Client: The surface to be covered is a mostly helical face of diguanylate cyclase DosC from an unclassified Amycolatopsis, edged by a few strand and loop residues. Acidic and basic side chains crowd together there, with greasy patches between them and a loop carrying a tryptophan and two glycines. The binder is a 65-residue minibinder.

Target sequence: MIALVALHRGLLLTQFQRDARTDVTTGLATKRWWRTVAERYLERARANQDSVGVLLLDLDHFKAINDTYGHPTGDLVLREIALSLRDEVREQDVCGRWGGEEFAIALPDIPSAEHLGHIADRIRRRIPQVIVTLPGQDSVISDLTVSIGCALYPAEHLTSVDDVLVAADAALYRAKQAGRNRVELASA

Starting binder sequence: MKEEAYELMIQVSDLVEEIMEIAQDSDMSSDEYDELKDELDDIKYEFYQAVFALLEEEEEEEEEQ

Predicted starting complex, target first:
Amino acid sequence: MIALVALHRGLLLTQFQRDARTDVTTGLATKRWWRTVAERYLERARANQDSVGVLLLDLDHFKAINDTYGHPTGDLVLREIALSLRDEVREQDVCGRWGGEEFAIALPDIPSAEHLGHIADRIRRRIPQVIVTLPGQDSVISDLTVSIGCALYPAEHLTSVDDVLVAADAALYRAKQAGRNRVELASA
Amino acid sequence: MKEEAYELMIQVSDLVEEIMEIAQDSDMSSDEYDELKDELDDIKYEFYQAVFALLEEEEEEEEEQ
């Protein structure tokens, strides 16, 4: 009896853990799972003297889409953006939903901040090309933009995933202050 | 400790996002939402700069010793 109950609880916990790893709206990693994977990437990079790039992305003016079209359309936009992010990155890269309109990407084996900046700018340029067709309507949502902050591990005084995330977040803030729809790299 | 300072900066960022999730579910207009987000981001960034300055002071004192 006790062993059967323990097995049943174990199966439920495993199912709950799978559900907690994936954001239901976007299909991307949850914030918590993305962070776990990014931590593993940094640990491996430290051991092998490799690099990891981190991008934080924020959709510009997303609330206006929800206000104009309603939350179900806003969720459709988030899903289409998520699919485009997955298409723009490698199989080993991990994309996650960081917040309501924010995404995070961890990219192992990035050789330089310049290369990371080129990847981020390619992603930024792809976002306006995303077209969201509204079911049962002739209209589309297009010309979305995104602001991106980037940080590369290793860097002076950056030793943990939290260090790298704070650096990327500060860069994202500068991107939004500079007028949005742009990429900023963390300062050295 | 530097690691603890960065954990607190991440917690502040998480709190800002939690506030914005509540605001998104409210009857707040999109202009009010954007203004709130900008204000909270400004406060978060000021917090980051204050912590960076404190950590730099500790590094300078250690190097002078």

Client: How does the starting binder sit on that surface?

Consultant: Two binder helices do the work. On helix 1, Tyr6, Met9 and Ile10 lie against the target's Asp162, Leu165 and Val166 region, while Ser13 hydrogen-bonds to Asp169. On helix 2, Lys44 pairs with Asp169, Asp41 with Lys176 and Asp38 with Arg180, and Tyr45 and Tyr48 cover Ala170, Tyr173 and Val166. Every structure and binding effect we discuss is a computed prediction; nothing has been measured at the bench.

Client: Start with helix 2. Is the Asp41Pro variant predicted to be a stronger binder?

Consultant: No, the prediction is a weaker binder, so the template stays. Asp41 rests on the target's Tyr173 and forms a salt bridge with Lys176. With proline, the model gives no trustworthy placement, so new contacts can't be read. A likely reason is that proline fits poorly within a helix, and it also lacks the charge to pair with Lys176.

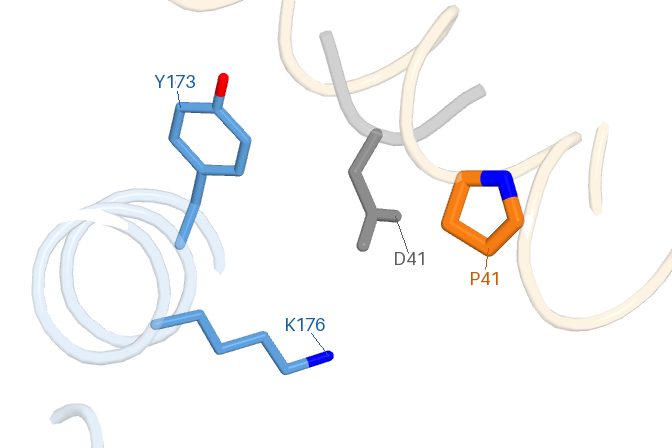
Asp41Pro near target residues Tyr173 and Lys176, with the old side chain in gray, the new one in orange and the target's residues in blue. Here and below, any dashes link polar atoms that lie close in one sampled model; a bond that most other predictions lack is treated as absent in the text.

Client: Would the Tyr33Leu variant be a stronger or a weaker candidate for binding the target?

Consultant: Weaker, by the prediction, and the template is kept. Tyr33, on helix 2, lies against the target's Lys63 and hydrogen-bonds to Glu101. The leucine variant has no dependable modelled pose. Leucine is greasy and can't hydrogen-bond through its side chain, which probably leaves Glu101 without its partner.

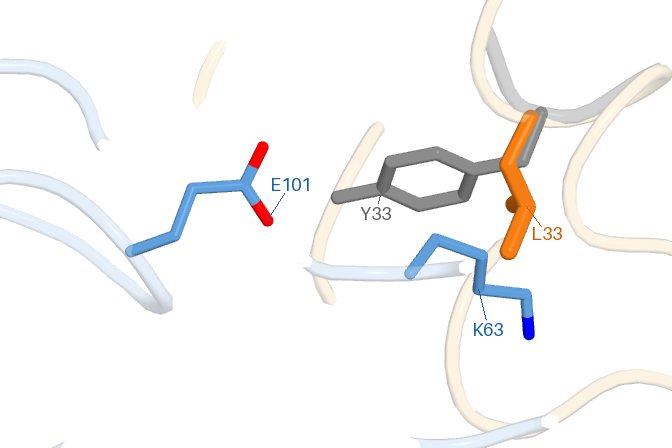
Tyr33Leu, laid onto the template's pose, near target residues Lys63 and Glu101.

Client: Now a double mutation on helix 1, Tyr6Asn with Ile10Lys. Does it give this binder better predicted affinity than the template has?

Consultant: No, poorer predicted affinity, and neither mutation is kept. In the template, Tyr6 packs against the target's Asp162, Asp163 and Val166, and Ile10 against Asp162, Leu165 and Val166. The model can't place the variant reliably. Both replacements are more polar, which probably suits Val166 and Leu165 badly, but this round can't say which one does the harm.

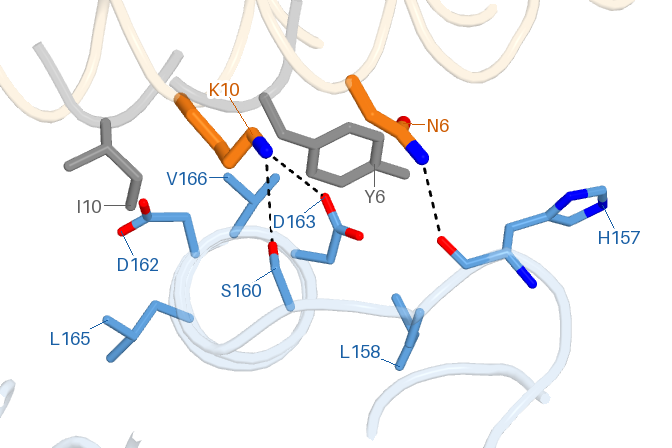
Tyr6Asn and Ile10Lys near target residues Asp162, Asp163, Leu165 and Val166.

Client: Does Lys44Asn improve predicted binding, or is it a liability?

Consultant: It's predicted to be a serious liability, far worse than the template, which stays. Lys44, on helix 2, makes a salt bridge with the target's Asp169. Asparagine has no charge, so it can't replace that pairing, and this is the likely reason for the drop. The variant's own pose is too uncertain to show more.

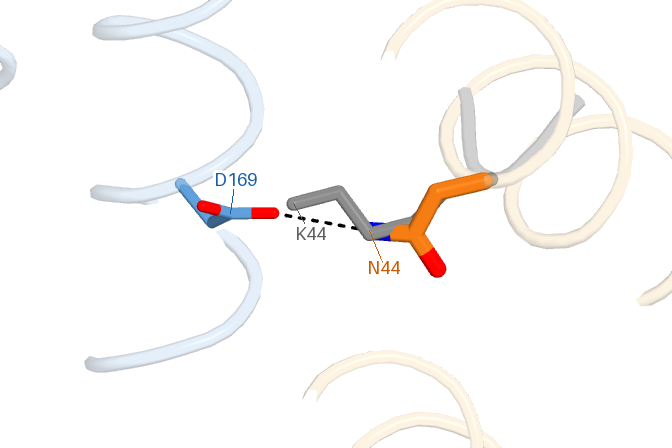
Lys44Asn near target residue Asp169.

Client: If you can, please tell me: with the Tyr48Glu variant, is the binder predicted to become less sticky toward the target?

Consultant: Yes, much less sticky in the prediction, so the template is unchanged. Tyr48, one helical turn beyond Lys44, packs on the target's Val166 and Asp169 and hydrogen-bonds to Asp169. Glutamate would bring a negative charge towards an aspartate that is already negative, and repulsion is a plausible cause. Again, the modelled pose isn't firm enough to confirm it.

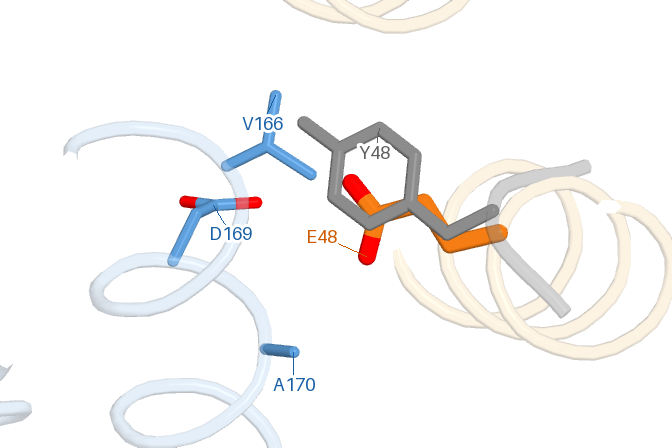
Tyr48Glu near target residues Val166, Asp169 and Ala170.

Client: What consequence does Ser13Met have for the predicted binding of the binder to the target?

Consultant: Predicted binding becomes far stronger, and Ser13Met joins the template. Ser13, on helix 1, offers only a hydrogen bond to the target's Asp169. Met13 gives that up and packs against Trp98 and Asp169 instead. The gain probably comes from a larger, greasy side chain meeting the tryptophan.

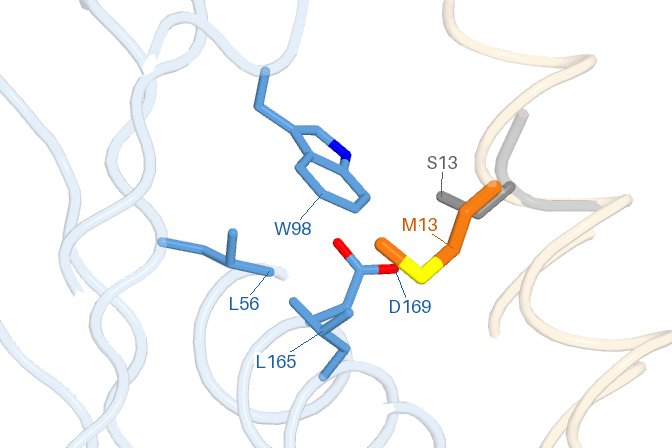
Ser13Met near target residues Leu56, Trp98, Leu165 and Asp169.

Client: With methionine at 13, take Lys2Arg and Glu17Ser together, both on helix 1. Is that variant predicted to be a stronger binder?

Consultant: Yes, stronger by prediction, and both mutations are carried forward. Lys2 hydrogen-bonds to the backbone of the target's His157; Arg2 packs on His157 instead. Glu17 touches Gly99 but sits near Glu102, which has the same charge, whereas Ser17 hydrogen-bonds to Glu102. The binder's Glu21 also gains contact with Gly99 and Gly100. Relief of the repulsion at Glu102 may help, though the two mutations can't be credited separately.

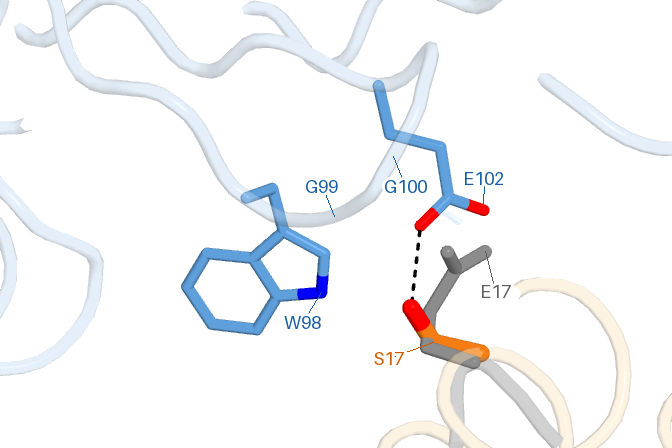
Glu17Ser near target residues Trp98, Gly99, Gly100 and Glu102.

Client: Would the Tyr6His plus Ser30Gly variant be a stronger or a weaker candidate for binding the target?

Consultant: Much weaker, according to the prediction, and the template stands. His6 keeps contact with the target's Asp163 and hydrogen-bonds to it, but loses Asp162 and Val166. Gly30, at the start of helix 2, keeps its backbone hydrogen bond to Asp67 but no longer packs on Lys63 and Ala64. Contacts from Arg2, Glu21 and Gln24 thin out as well. The smaller side chains probably cover less of the surface, but the damage can't be assigned to either mutation.

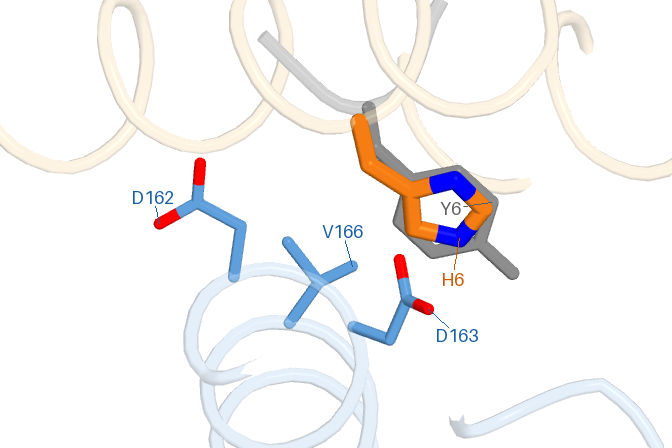
Tyr6His near target residues Asp162, Asp163 and Val166.

Client: Does Gln24Met give this binder better predicted affinity for the target than the template has?

Consultant: Yes, better predicted affinity, and Met24 enters the template. Gln24, near the end of helix 1, hydrogen-bonds to the target's Asn66 and Glu101 and packs on Lys63. Met24 drops those side-chain hydrogen bonds but packs on Phe62, Lys63 and Asn66, and its backbone still hydrogen-bonds to Lys63. Greasy contact with Phe62 is the likely benefit, and it comes even though Arg2 loses its packing on His157.

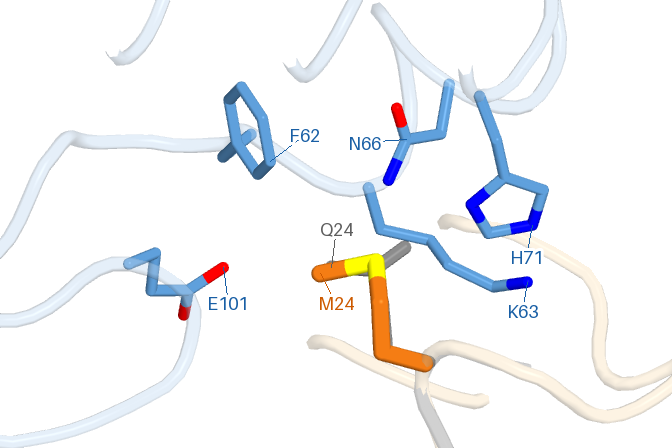
Gln24Met near target residues Phe62, Lys63, Asn66, His71 and Glu101.

Client: Now Glu21Asp with Asp25Glu, on the same helix. Does the pair improve predicted binding, or is it a liability?

Consultant: Neither; it's predicted to be neutral, so the template stays. Asp21 keeps the hydrogen bond to the backbone of the target's Gly100 but loses the packing on Gly99 and Gly100. Glu25 gains a hydrogen bond to His71, which Asp25 only grazes. The loss and the gain may offset each other, since both swaps preserve charge and change only length.

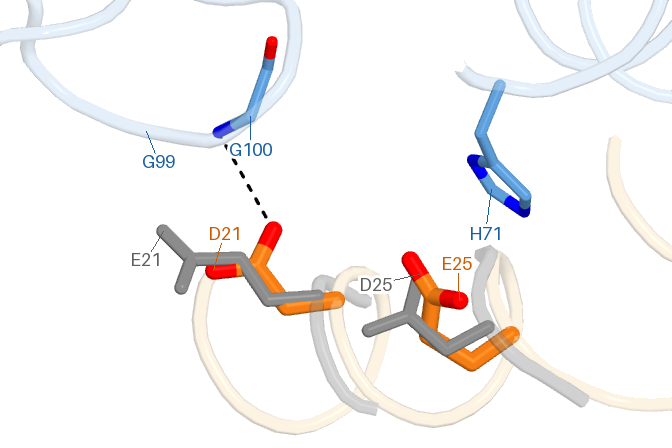
Glu21Asp and Asp25Glu near target residues His71, Gly99 and Gly100.

Client: Back to position 41, this time with an aromatic. With Asp41Tyr, is the binder predicted to become less sticky toward the target?

Consultant: No, about equally sticky by prediction, and the template keeps Asp41. Tyr41 gives up the salt bridge with the target's Lys176 but packs on it and on Tyr173, and it hydrogen-bonds to Asp58 and Glu102. New contacts probably make up for the lost charge pair. That also suggests the trouble with proline here isn't only the missing charge.

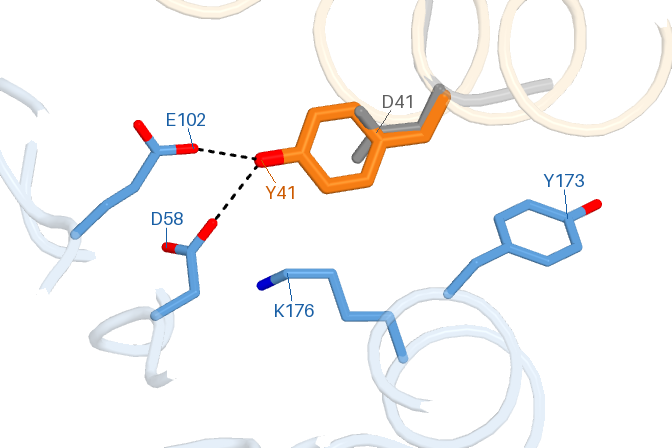
Asp41Tyr near target residues Asp58, Glu102, Tyr173 and Lys176.

Client: What consequence does combining Asp25Glu with Asp41Tyr have for predicted binding?

Consultant: None to speak of; predicted binding is about unchanged, and neither mutation is adopted. Tyr41 makes the same contacts with Asp58, Glu102, Tyr173 and Lys176 as it does alone. Glu25 only brushes the target's His71, without the hydrogen bond seen in the earlier pairing, so that bond looks unreliable.

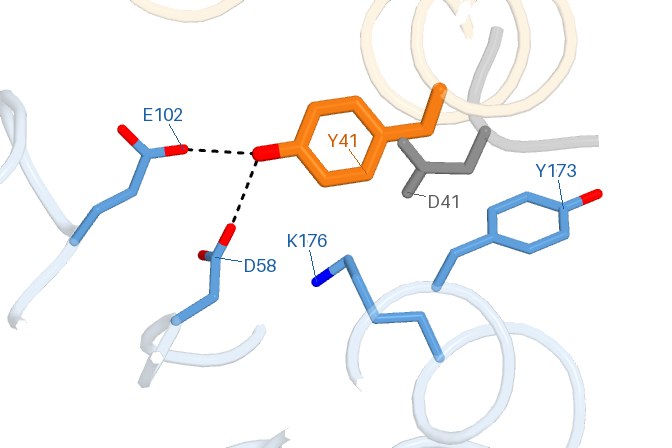
Asp41Tyr, from the round that also carries Asp25Glu, near target residues Asp58, Glu102, Tyr173 and Lys176.

Client: Is the Ser30Tyr variant predicted to be a stronger binder?

Consultant: No, a weaker one by prediction, so Ser30 stays. Ser30 packs on the target's Lys63 and Ala64, and its backbone hydrogen-bonds to Asp67. Tyr30 shows the same contacts, so they don't explain the loss.

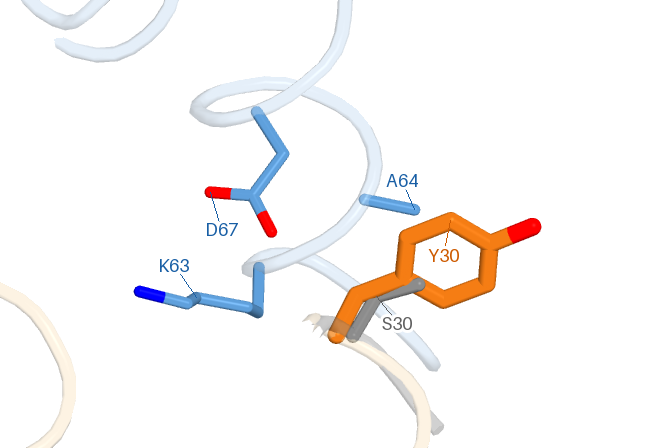
Ser30Tyr near target residues Lys63, Ala64 and Asp67.

Client: Would Asp25Glu alone be a stronger or a weaker candidate for binding the target?

Consultant: Neither; the prediction makes it equivalent, and the template is unchanged. Both side chains carry the same charge and only skim the target's His71, so little is probably at stake here.

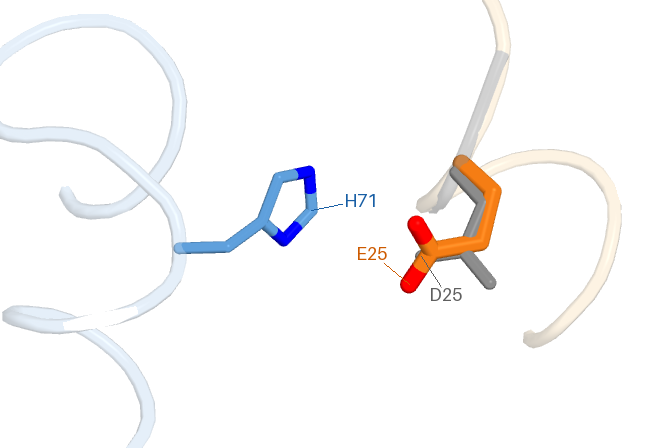
Asp25Glu near target residue His71.

Client: Does Ser29Pro, in the loop between the helices, give better predicted affinity than the template has?

Consultant: No, about equal predicted affinity, and Ser29 remains. Ser29 lightly touches the target's Lys63 and Asp67; Pro29 reaches only Asp67, just as lightly. Proline is often easier to accommodate in a loop than inside a helix, which may be why it does no clear harm here.

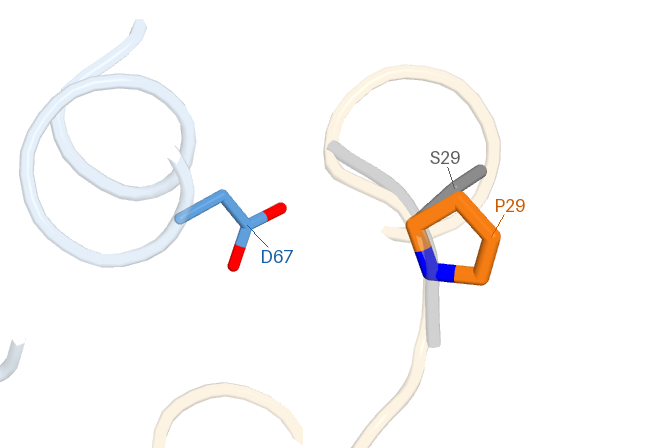
Ser29Pro near target residue Asp67.

Client: Does Glu59Ile, towards the far end of helix 2, improve predicted binding, or is it a liability?

Consultant: Neither; it's predicted to be neutral, and the template keeps Glu59. Both side chains make only marginal contact with the target's His157. Arg2 regains its packing on His157, but with no clear predicted benefit.

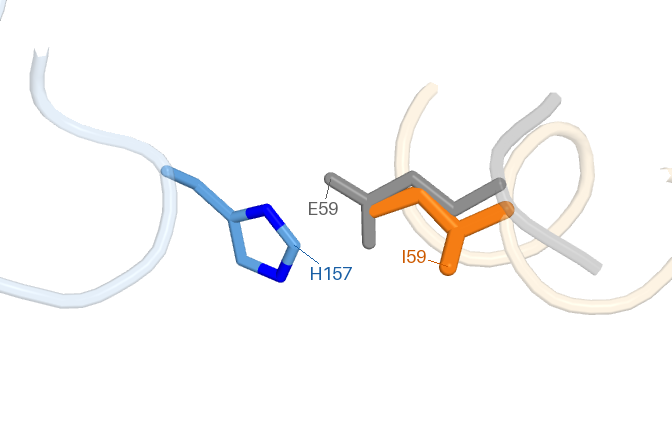
Glu59Ile near target residue His157.

Client: With Ala23Val, on helix 1, is the binder predicted to become less sticky toward the target?

Consultant: No, equally sticky by prediction, and Ala23 stays. Alanine and valine alike just reach the target's Lys63, so the extra bulk probably adds little. Arg2 packs on His157 again, also without a visible gain.

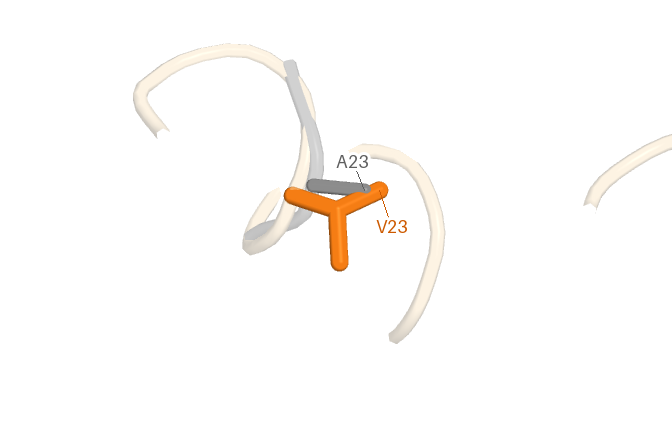
Ala23Val on the binder, with no target residue close enough to be drawn.

Client: So which design is the overall best?

Consultant: The template set in the Gln24Met round, carrying Lys2Arg, Ser13Met, Glu17Ser and Gln24Met. It is predicted to bind far better than the starting design.

Final binder sequence: MREEAYELMIQVMDLVSEIMEIAMDSDMSSDEYDELKDELDDIKYEFYQAVFALLEEEEEEEEEQ

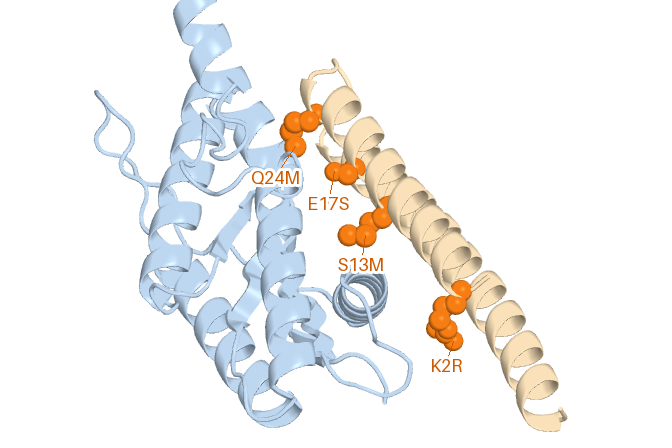
The whole final complex, with the target in pale blue, the binder in pale orange and the side chains that differ from the start as orange spheres.

Client: What does this target want from a binder, then?

Consultant: The predictions favor greasy side chains on helix 1 where the target offers Trp98 and Phe62: methionine at 13 and at 24. They also favor keeping Tyr6 and Ile10 over Asp162, Leu165 and Val166, although those two positions were only changed alongside others. Serine at 17 looks better suited than glutamate beside Glu102, with the doubt that it arrived together with Arg2.

On helix 2, the predictions favor a positive charge at 44 for Asp169, and tyrosine at 48 rather than an acid. Tyrosine at 33 is preferred to leucine, since it can both pack on Lys63 and hydrogen-bond to Glu101. Position 41 accepts aspartate or tyrosine but not proline, and 30 is best left as serine, for reasons the contacts don't settle. Positions 23, 25, 29 and 59 touch the target only lightly, and the changes tried there alone make little predicted difference. Above all, avoid placing acids against the target's own acids, or stripping away the charge that answers Asp169.